Substitutions in a minibinder against an actinomycete glutaredoxin

A phenylalanine lodged between two cysteines, at the beginning of a helix, is the landmark of this site. The target is a glutaredoxin from Actinomycetes, and the binder is a helical protein of 92 residues. All structures and binding changes here come from computation, and none was measured at the bench.

Target sequence: MAGEADEVRVYWRPGCPFCYALRLGLRLRRLPLPLRETNIWEDASAAGRVREITGGDETVPTVVVGSTTMVNPRPGAVVAAARSAC

Starting binder: MSKKEKKKLIKKKLKKFIKKLAKSPKGPEEALLEKEMKEMATEVGVDIFRYARDEDDFDFLDEALDELEEEFGPEKGMYIYGMMAMYAEEQL

Backbone model:
């Protein structure tokens, strides 16, 4: 069974409209997994994890659901990933 | 007002916003900083996100983004959507 997850992790930063849109859309939903949001400007190790996911930059929003990573995803894709992994 | 009628009204407001934004001579990014367009973006954004929450219809968020991307392309469409969300957030 591929892609099981304990949470939906959203890496974001202040001043990022894409981040606000995604976070607001996800906060309003009833996700089947806990929503965890990490401000990479306040967490250097989180910024490092984003660079590993993206191949060297700190592109946000970046979402992790189990083994699935998504860079700048649509809200519907995040919800689908969460439903598949719960 | 029924769920279907409310959704139709919001889509009508969204199309009007898109049309006005597309006609702006400075382009959508600069137009969204102007008071009238910011107010319109805020109103439509609040309507979209509030409807999705209240009616448990989150596919509607993807539909709204689809309309923006259809008119402005994927990058500008997502930017406009993000600005709408940012403007609306403090009123939700």
């Amino acid at each position: 069974m591929a892609g099981e997850a304990d949470e939906v992790r959203v890496y974001w930063r202040p001043g990022c409209p894409f981040c606000y849109a995604l976070r607001l859309g996800l906060r309003l939903r009833r996700l089947p997994l806990p929503l965890r949001e990490t401000n990479i400007w306040e967490d250097a190790s989180a910024a490092g994890r984003v660079r590993e996911i993206t191949g060297g930059d700190e592109t946000v929003p970046t979402v992790v659901v189990g083994s699935t990573t998504m860079v700048n995803p649509r809200p519907g894709a995040v919800v689908a990933a969460a439903r598949s992994a719960c | 007002m029924s769920k279907k009628e409310k959704k139709k009204l919001i889509k009508k407001k969204l199309k009007k916003f898109i049309k006005k934004l597309a006609k702006s001579p400075k382009g959508p990014e600069e137009a969204l900083l102007e008071k009238e367009m910011k107010e319109m973006a805020t109103e439509v954004g609040v309507d979209i996100f509030r409807y999705a929450r209240d009616e448990d219809d989150f596919d509607f968020l993807d539909e709204a983004l689809d309309e923006l991307e259809e008119e402005f392309g994927p990058e500008k469409g997502m930017y406009i959507y993000g600005m709408m969300a940012m403007y609306a957030e403090e009123q939700l």

That phenylalanine is the target's F18. Its helix also presents P17, Y20, A21, L24, R27 and L28, with R29 and R74 in loops. At the start, the binder's fifth helix lies along the stretch from P17 to R27, its third covers the leucines, and its fourth reaches L28, R29 and R74. Each candidate is made from the best design so far, the template, and compared with it.

1. Due to the substitution of E to F at position 75, the predicted interaction is reinforced. The glutamate, in the binder's fifth helix, has no steady target contact, while the phenylalanine just grazes the target's F18. A nonpolar ring plausibly suits that neighbour better than a charge does, though the contact is thin evidence. This candidate becomes the template.

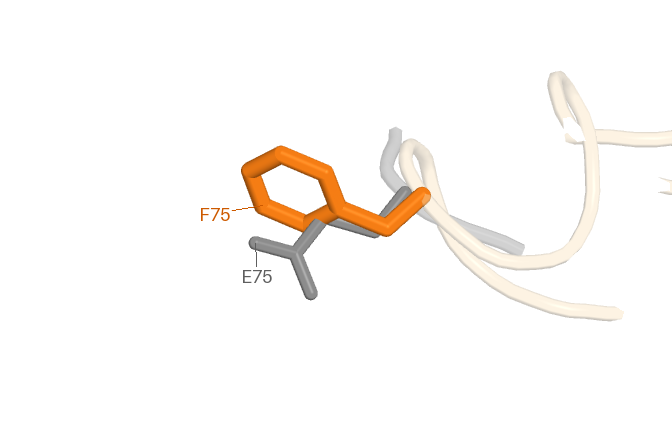
E to F at position 75, with the old side chain gray and the new one orange; target residues, blue in these close-ups, are too distant to appear here. Here and below, any dashes link polar atoms that lie close in one sampled model; the text goes by what most predictions agree on, which may be fewer bonds.

2. Judged against the template, E to D at position 36 confers diminished predicted binding. This residue is in the binder's third helix, and neither acid makes a lasting contact with the target, so the interface offers no explanation. Aspartate is generally the poorer helix former, which may matter. E36 stays.

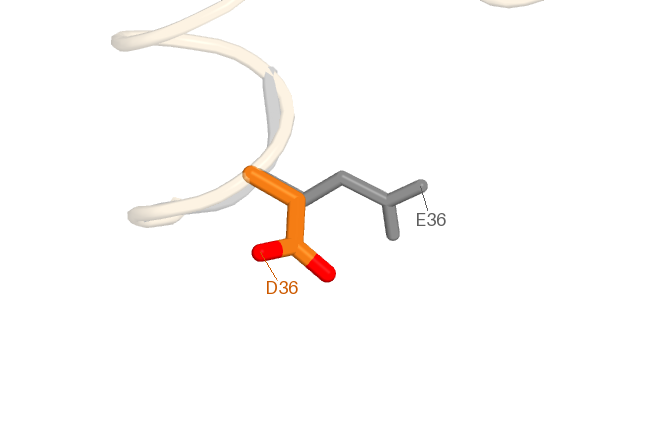
E to D at position 36, with the old binder laid onto the new pose and no target residue near enough to draw.

3. Next is the binder carrying L to H at position 61 and D to W at position 62, which is predicted to underperform the template by a wide margin. In the template these fourth-helix residues only brush the target, L61 at G25 and D62 at R74. The candidate cannot be placed reliably on the target at all. Added bulk and the loss of an acid near arginine are both plausible causes, but the pair cannot be separated, and both are dropped.

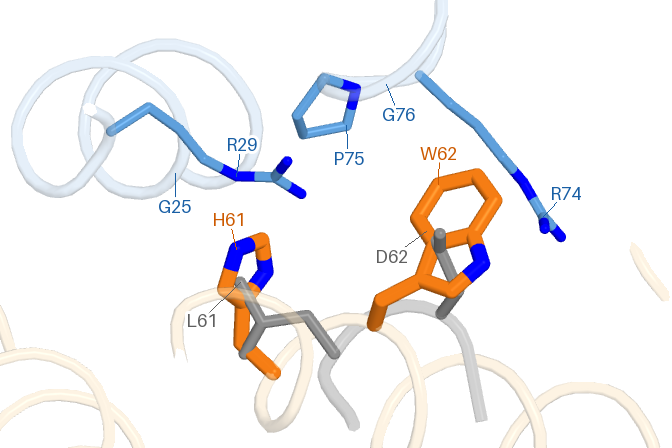
L to H at position 61 and D to W at position 62, beside target G25, R29, R74, P75 and G76.

4. Consider F to G at position 49 together with L to F at position 65. The pair hurts predicted binding. The binder's F49 rests against target L24 and L28, whereas glycine hardly reaches L28. Position 65 lies against target R74 with either side chain, but the binder's D66 loses its salt bridge to that arginine. Uncovering the leucines could be costly, though neither substitution is tested alone. The template stands.

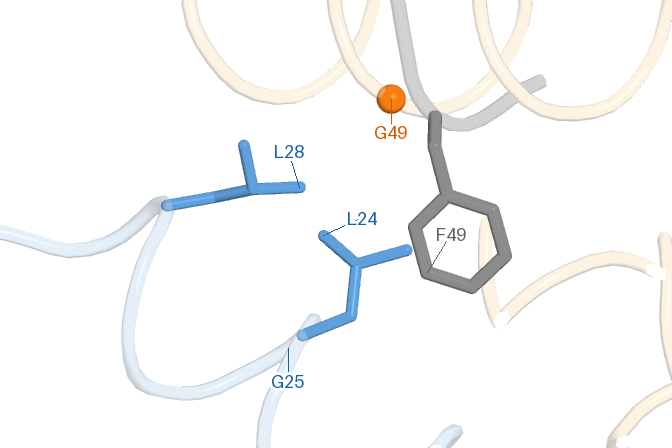
F to G at position 49, with target L24, G25 and L28.

5. A quick look at F to Y at position 58: it seems about neutral for predicted binding. Both rings sit against target L28 and R29 from the fourth helix, and tyrosine adds a hydrogen bond to the L28 backbone. The binder's E89 also picks up target Y20. An exposed hydrogen bond often just replaces one to water, which may be why nothing is gained. The template keeps F58.

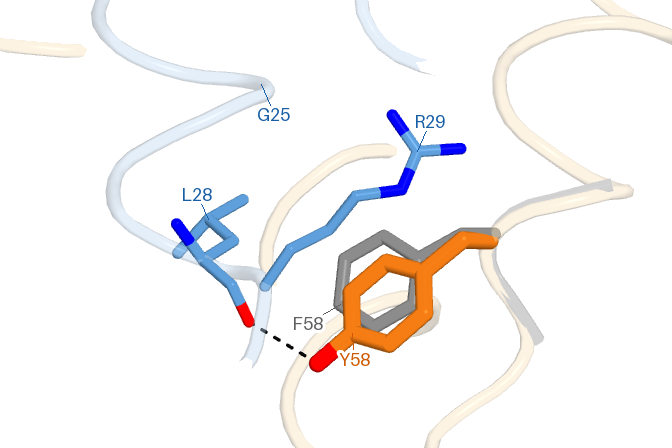
F to Y at position 58, with target G25, L28 and R29.

6. With E to G at position 34, the modelled interaction is undermined. This binder loop position has no persistent contact with the target before or after, so contacts do not account for the result. Glycine might loosen the loop. The substitution is not retained.

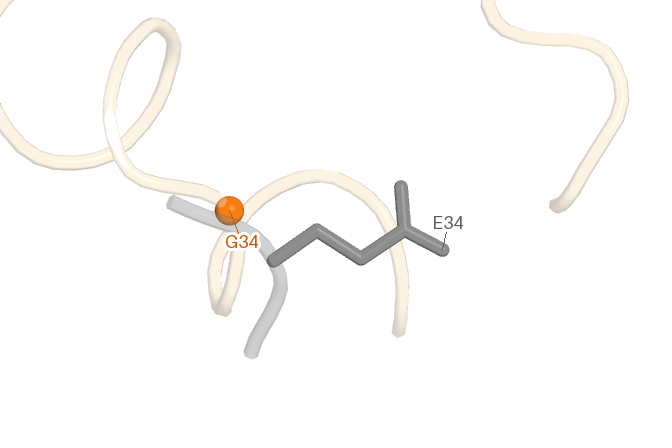
E to G at position 34, where no target residue is close enough to draw.

7. Relative to the template, R to W at position 53 confers weaker predicted binding. Both side chains lean on target L28 from the third helix, and the binder's E89 gains contact with target Y20. Tryptophan looks a natural partner for leucine, but the flexible stem of arginine may already cover it and be easier to accommodate. R53 stays.

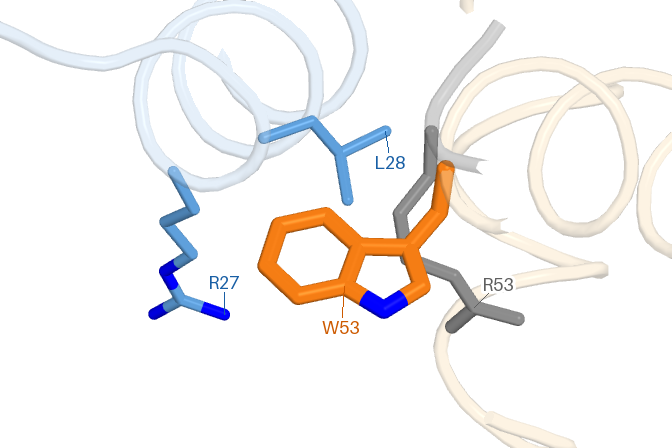
R to W at position 53, with target R27 and L28.

8. The binder carrying F to V at position 58 is predicted to outperform the template by a large margin. Valine keeps the contacts with target L28 and R29, and the differences lie elsewhere. The binder's D56 gains a salt bridge to target R30, its A85 meets target Y20, and its M86 meets target G15. Meanwhile binder F49 leaves L28, and binder D66 loses its bridge to R74. Since phenylalanine and tyrosine perform alike here, the likely reading is that removing the ring lets the binder settle differently. This is the new template.

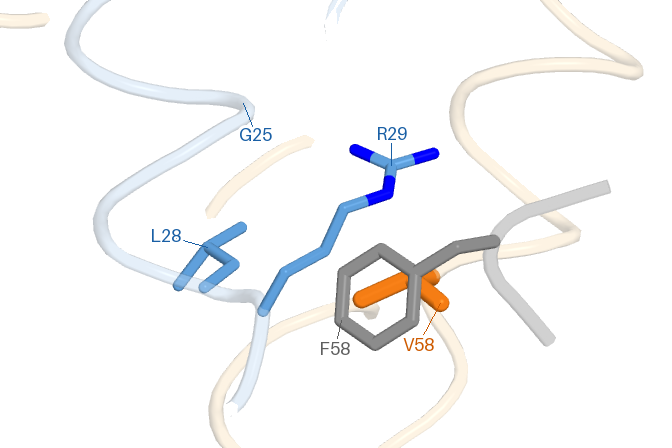
F to V at position 58, with target G25, L28 and R29.

9. Take Y to T at position 81. It hurts predicted binding. The tyrosine, in the fifth helix, covers target A21, which threonine scarcely reaches. An alanine offers little surface, so the binder probably has to supply the bulk. The template keeps Y81.

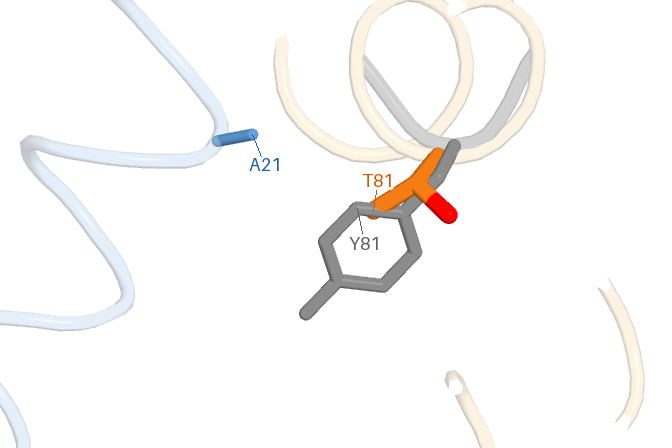
Y to T at position 81, with target A21.

10. Briefly, M to A at position 86: it appears to hurt predicted binding badly. Methionine extends from the fifth helix to target G15 and Y20, while alanine holds no contact. The binder also loses D56 to target R30, V58 to L28 and A85 to Y20. Contacts gained from binder F49, L61 and L65 to target L28, R29 and R74, respectively, do not compensate. The long side chain seems to anchor the pose, and it stays.

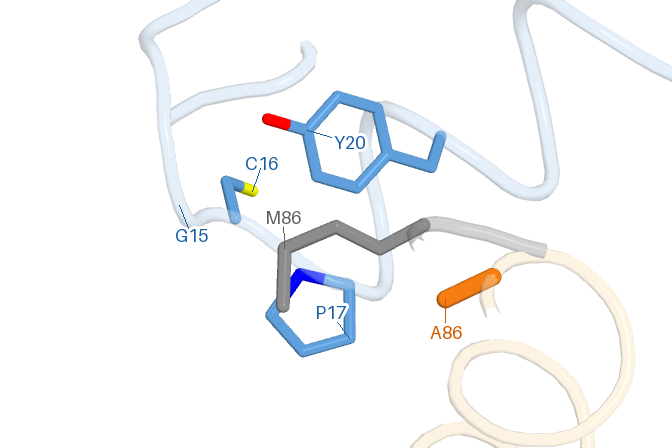
M to A at position 86, with target G15, C16, P17 and Y20.

11. Owing to G to A at position 82, the predicted interaction is severely undermined. The glycine lightly touches target P17, Y20 and A21, and the alanine presses on P17 and F18. However, binder Y79 and M83 both lose P17, and binder V58 loses L28. Binder F49 and L65 gain target L28 and R74, and binder D62 hydrogen bonds to the backbone of target G76. Apparently even a methyl group displaces the fifth helix, so G82 is kept.

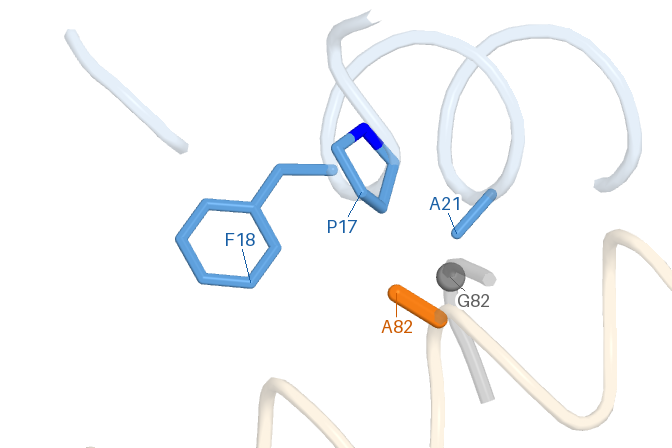
G to A at position 82, with target P17, F18 and A21.

12. Compared with the template, D to T at position 56 plus E to Q at position 89 confers diminished predicted binding. The binder's loop residue 56 loses its salt bridge to target R30. Glutamine at 89 still lies against target Y20 and L24, but lacks the bridge to R27. Binder L65 and D66 regain target R74, without rescuing the candidate. The lost charge pairs are a likely cause, though their shares are unknown. Both acids stay.

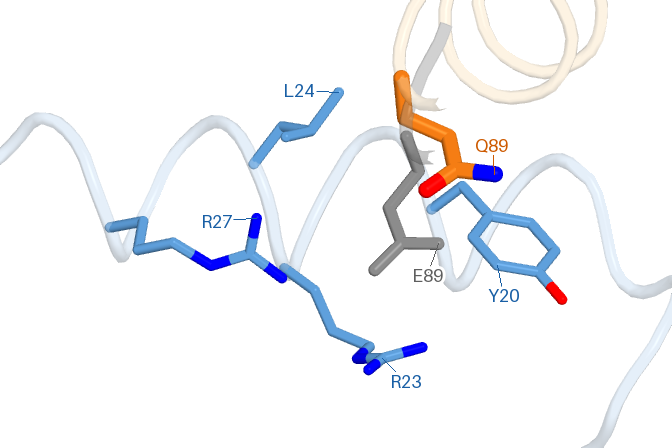
E to Q at position 89, with target Y20, R23, L24 and R27.

13. Now comes the binder carrying L to A at position 65 and Q to H at position 91, which outperforms the template in predicted binding. Position 65 only skims target R74 with either side chain, and position 91, late in the fifth helix, has no steady target contact in either form. These contacts do not explain the gain, and neither substitution can take the credit alone. Both enter the template.

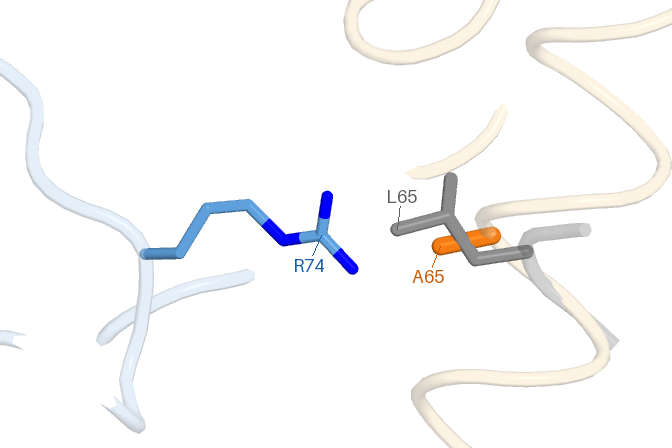
L to A at position 65, with target R74.

14. Turn to F to Y at position 75. It leaves predicted binding essentially unchanged. In the current template the binder's F75 sits properly against target F18, and tyrosine does the same. The ring seems to be what counts, with the hydroxyl merely tolerated. F75 remains.

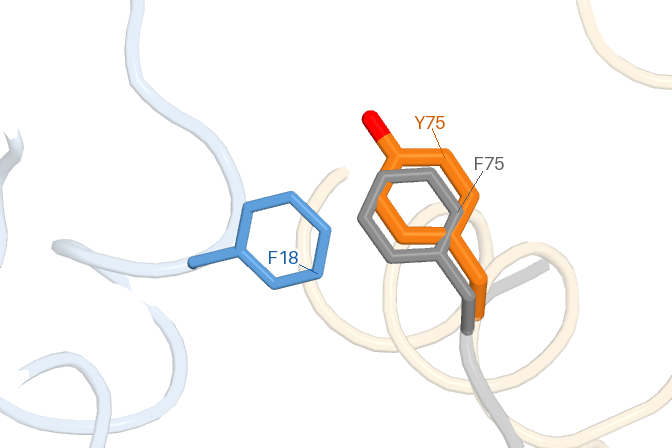
F to Y at position 75, with target F18.

15. In short order, M to I at position 83: it looks neutral for predicted binding. Both side chains contact target P17 from the fifth helix. The proline ring appears content with a nonpolar partner of about this size, branched or not. The template keeps methionine.

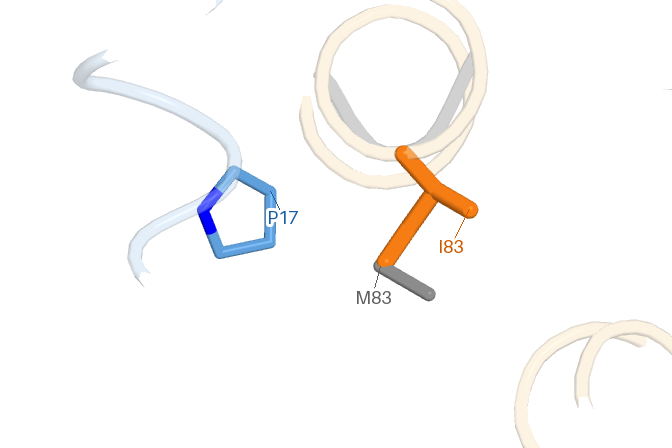
M to I at position 83, with target P17.

16. As a result of Y to R at position 81, the computed interaction is greatly undermined. Like threonine before it, arginine makes only glancing contact with target A21. The binder's D62 and E69 also lose their salt bridges to target R74. Beyond the lost packing, the new positive charge may compete for those acids, which could explain the larger penalty. Y81 stays.

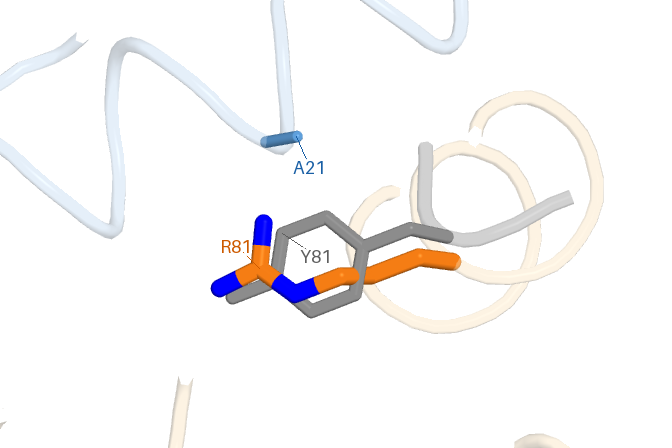
Y to R at position 81, with target A21.

17. Set against the template, G to L at position 82 confers greatly diminished predicted binding. The glycine skims target P17, F18, Y20 and A21, and with leucine no dependable pose emerges. Together with the alanine result, this suggests that the helices pass too closely here to admit a side chain. The substitution is rejected.

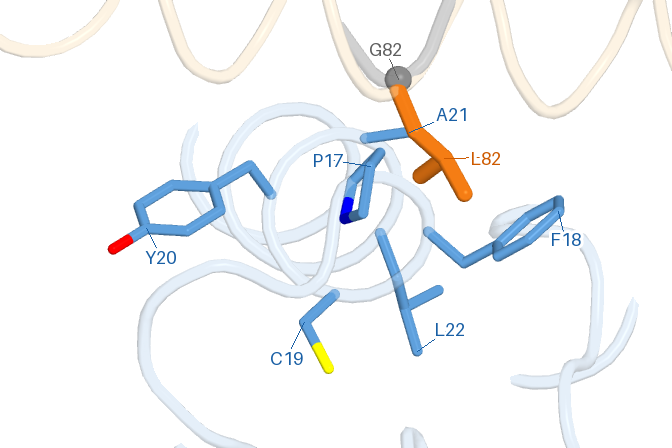
G to L at position 82, laid onto the earlier design's pose, with target P17, F18, C19, Y20, A21 and L22.

The best design overall is candidate 13, which carries E to F at position 75, F to V at position 58, L to A at position 65 and Q to H at position 91. It is predicted to bind far better than the starting binder, with a confidently modelled interface.

Final binder: MSKKEKKKLIKKKLKKFIKKLAKSPKGPEEALLEKEMKEMATEVGVDIFRYARDEDDVDFLDEAADELEEEFGPFKGMYIYGMMAMYAEEHL

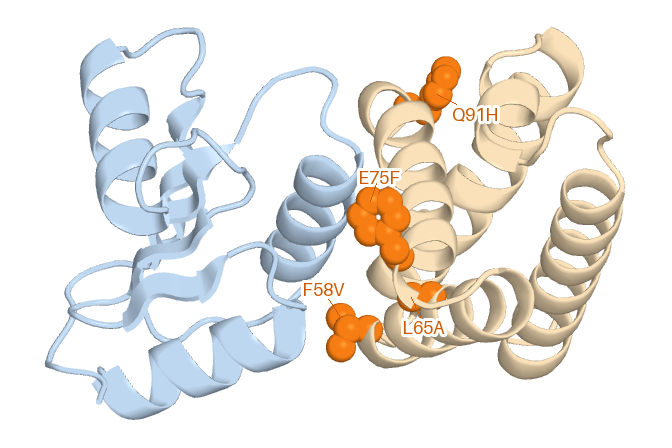
The whole final complex, with the target pale blue, the binder pale orange and the side chains that differ from the start as orange spheres.

The predictions favor a binder whose fifth helix lies close along the target's P17 to A21 stretch. They call for glycine at binder position 82, tyrosine at 81 over target A21, and a long nonpolar side chain, methionine here, at 86 against target G15 and Y20. Either F or Y serves at 75 beside target F18, and either M or I at 83 beside P17. Against target L28 and R29, binder position 58 does much better with valine than with an aromatic ring.

Around this core, the favored design covers target L24 with its F49 and L92, and meets the target's arginines with acids: D62 with R29 and R74, D66 and E69 with R74, and E89 with R27. The evidence for these positions comes from contacts and paired substitutions, so it is less direct.

The predictions argue against a side chain at binder position 82, trimming 86, threonine or arginine at 81, tryptophan at 53, and neutralising 56 and 89 together. Even away from the interface, they prefer the original glutamates at 34 and 36 to the replacements tried.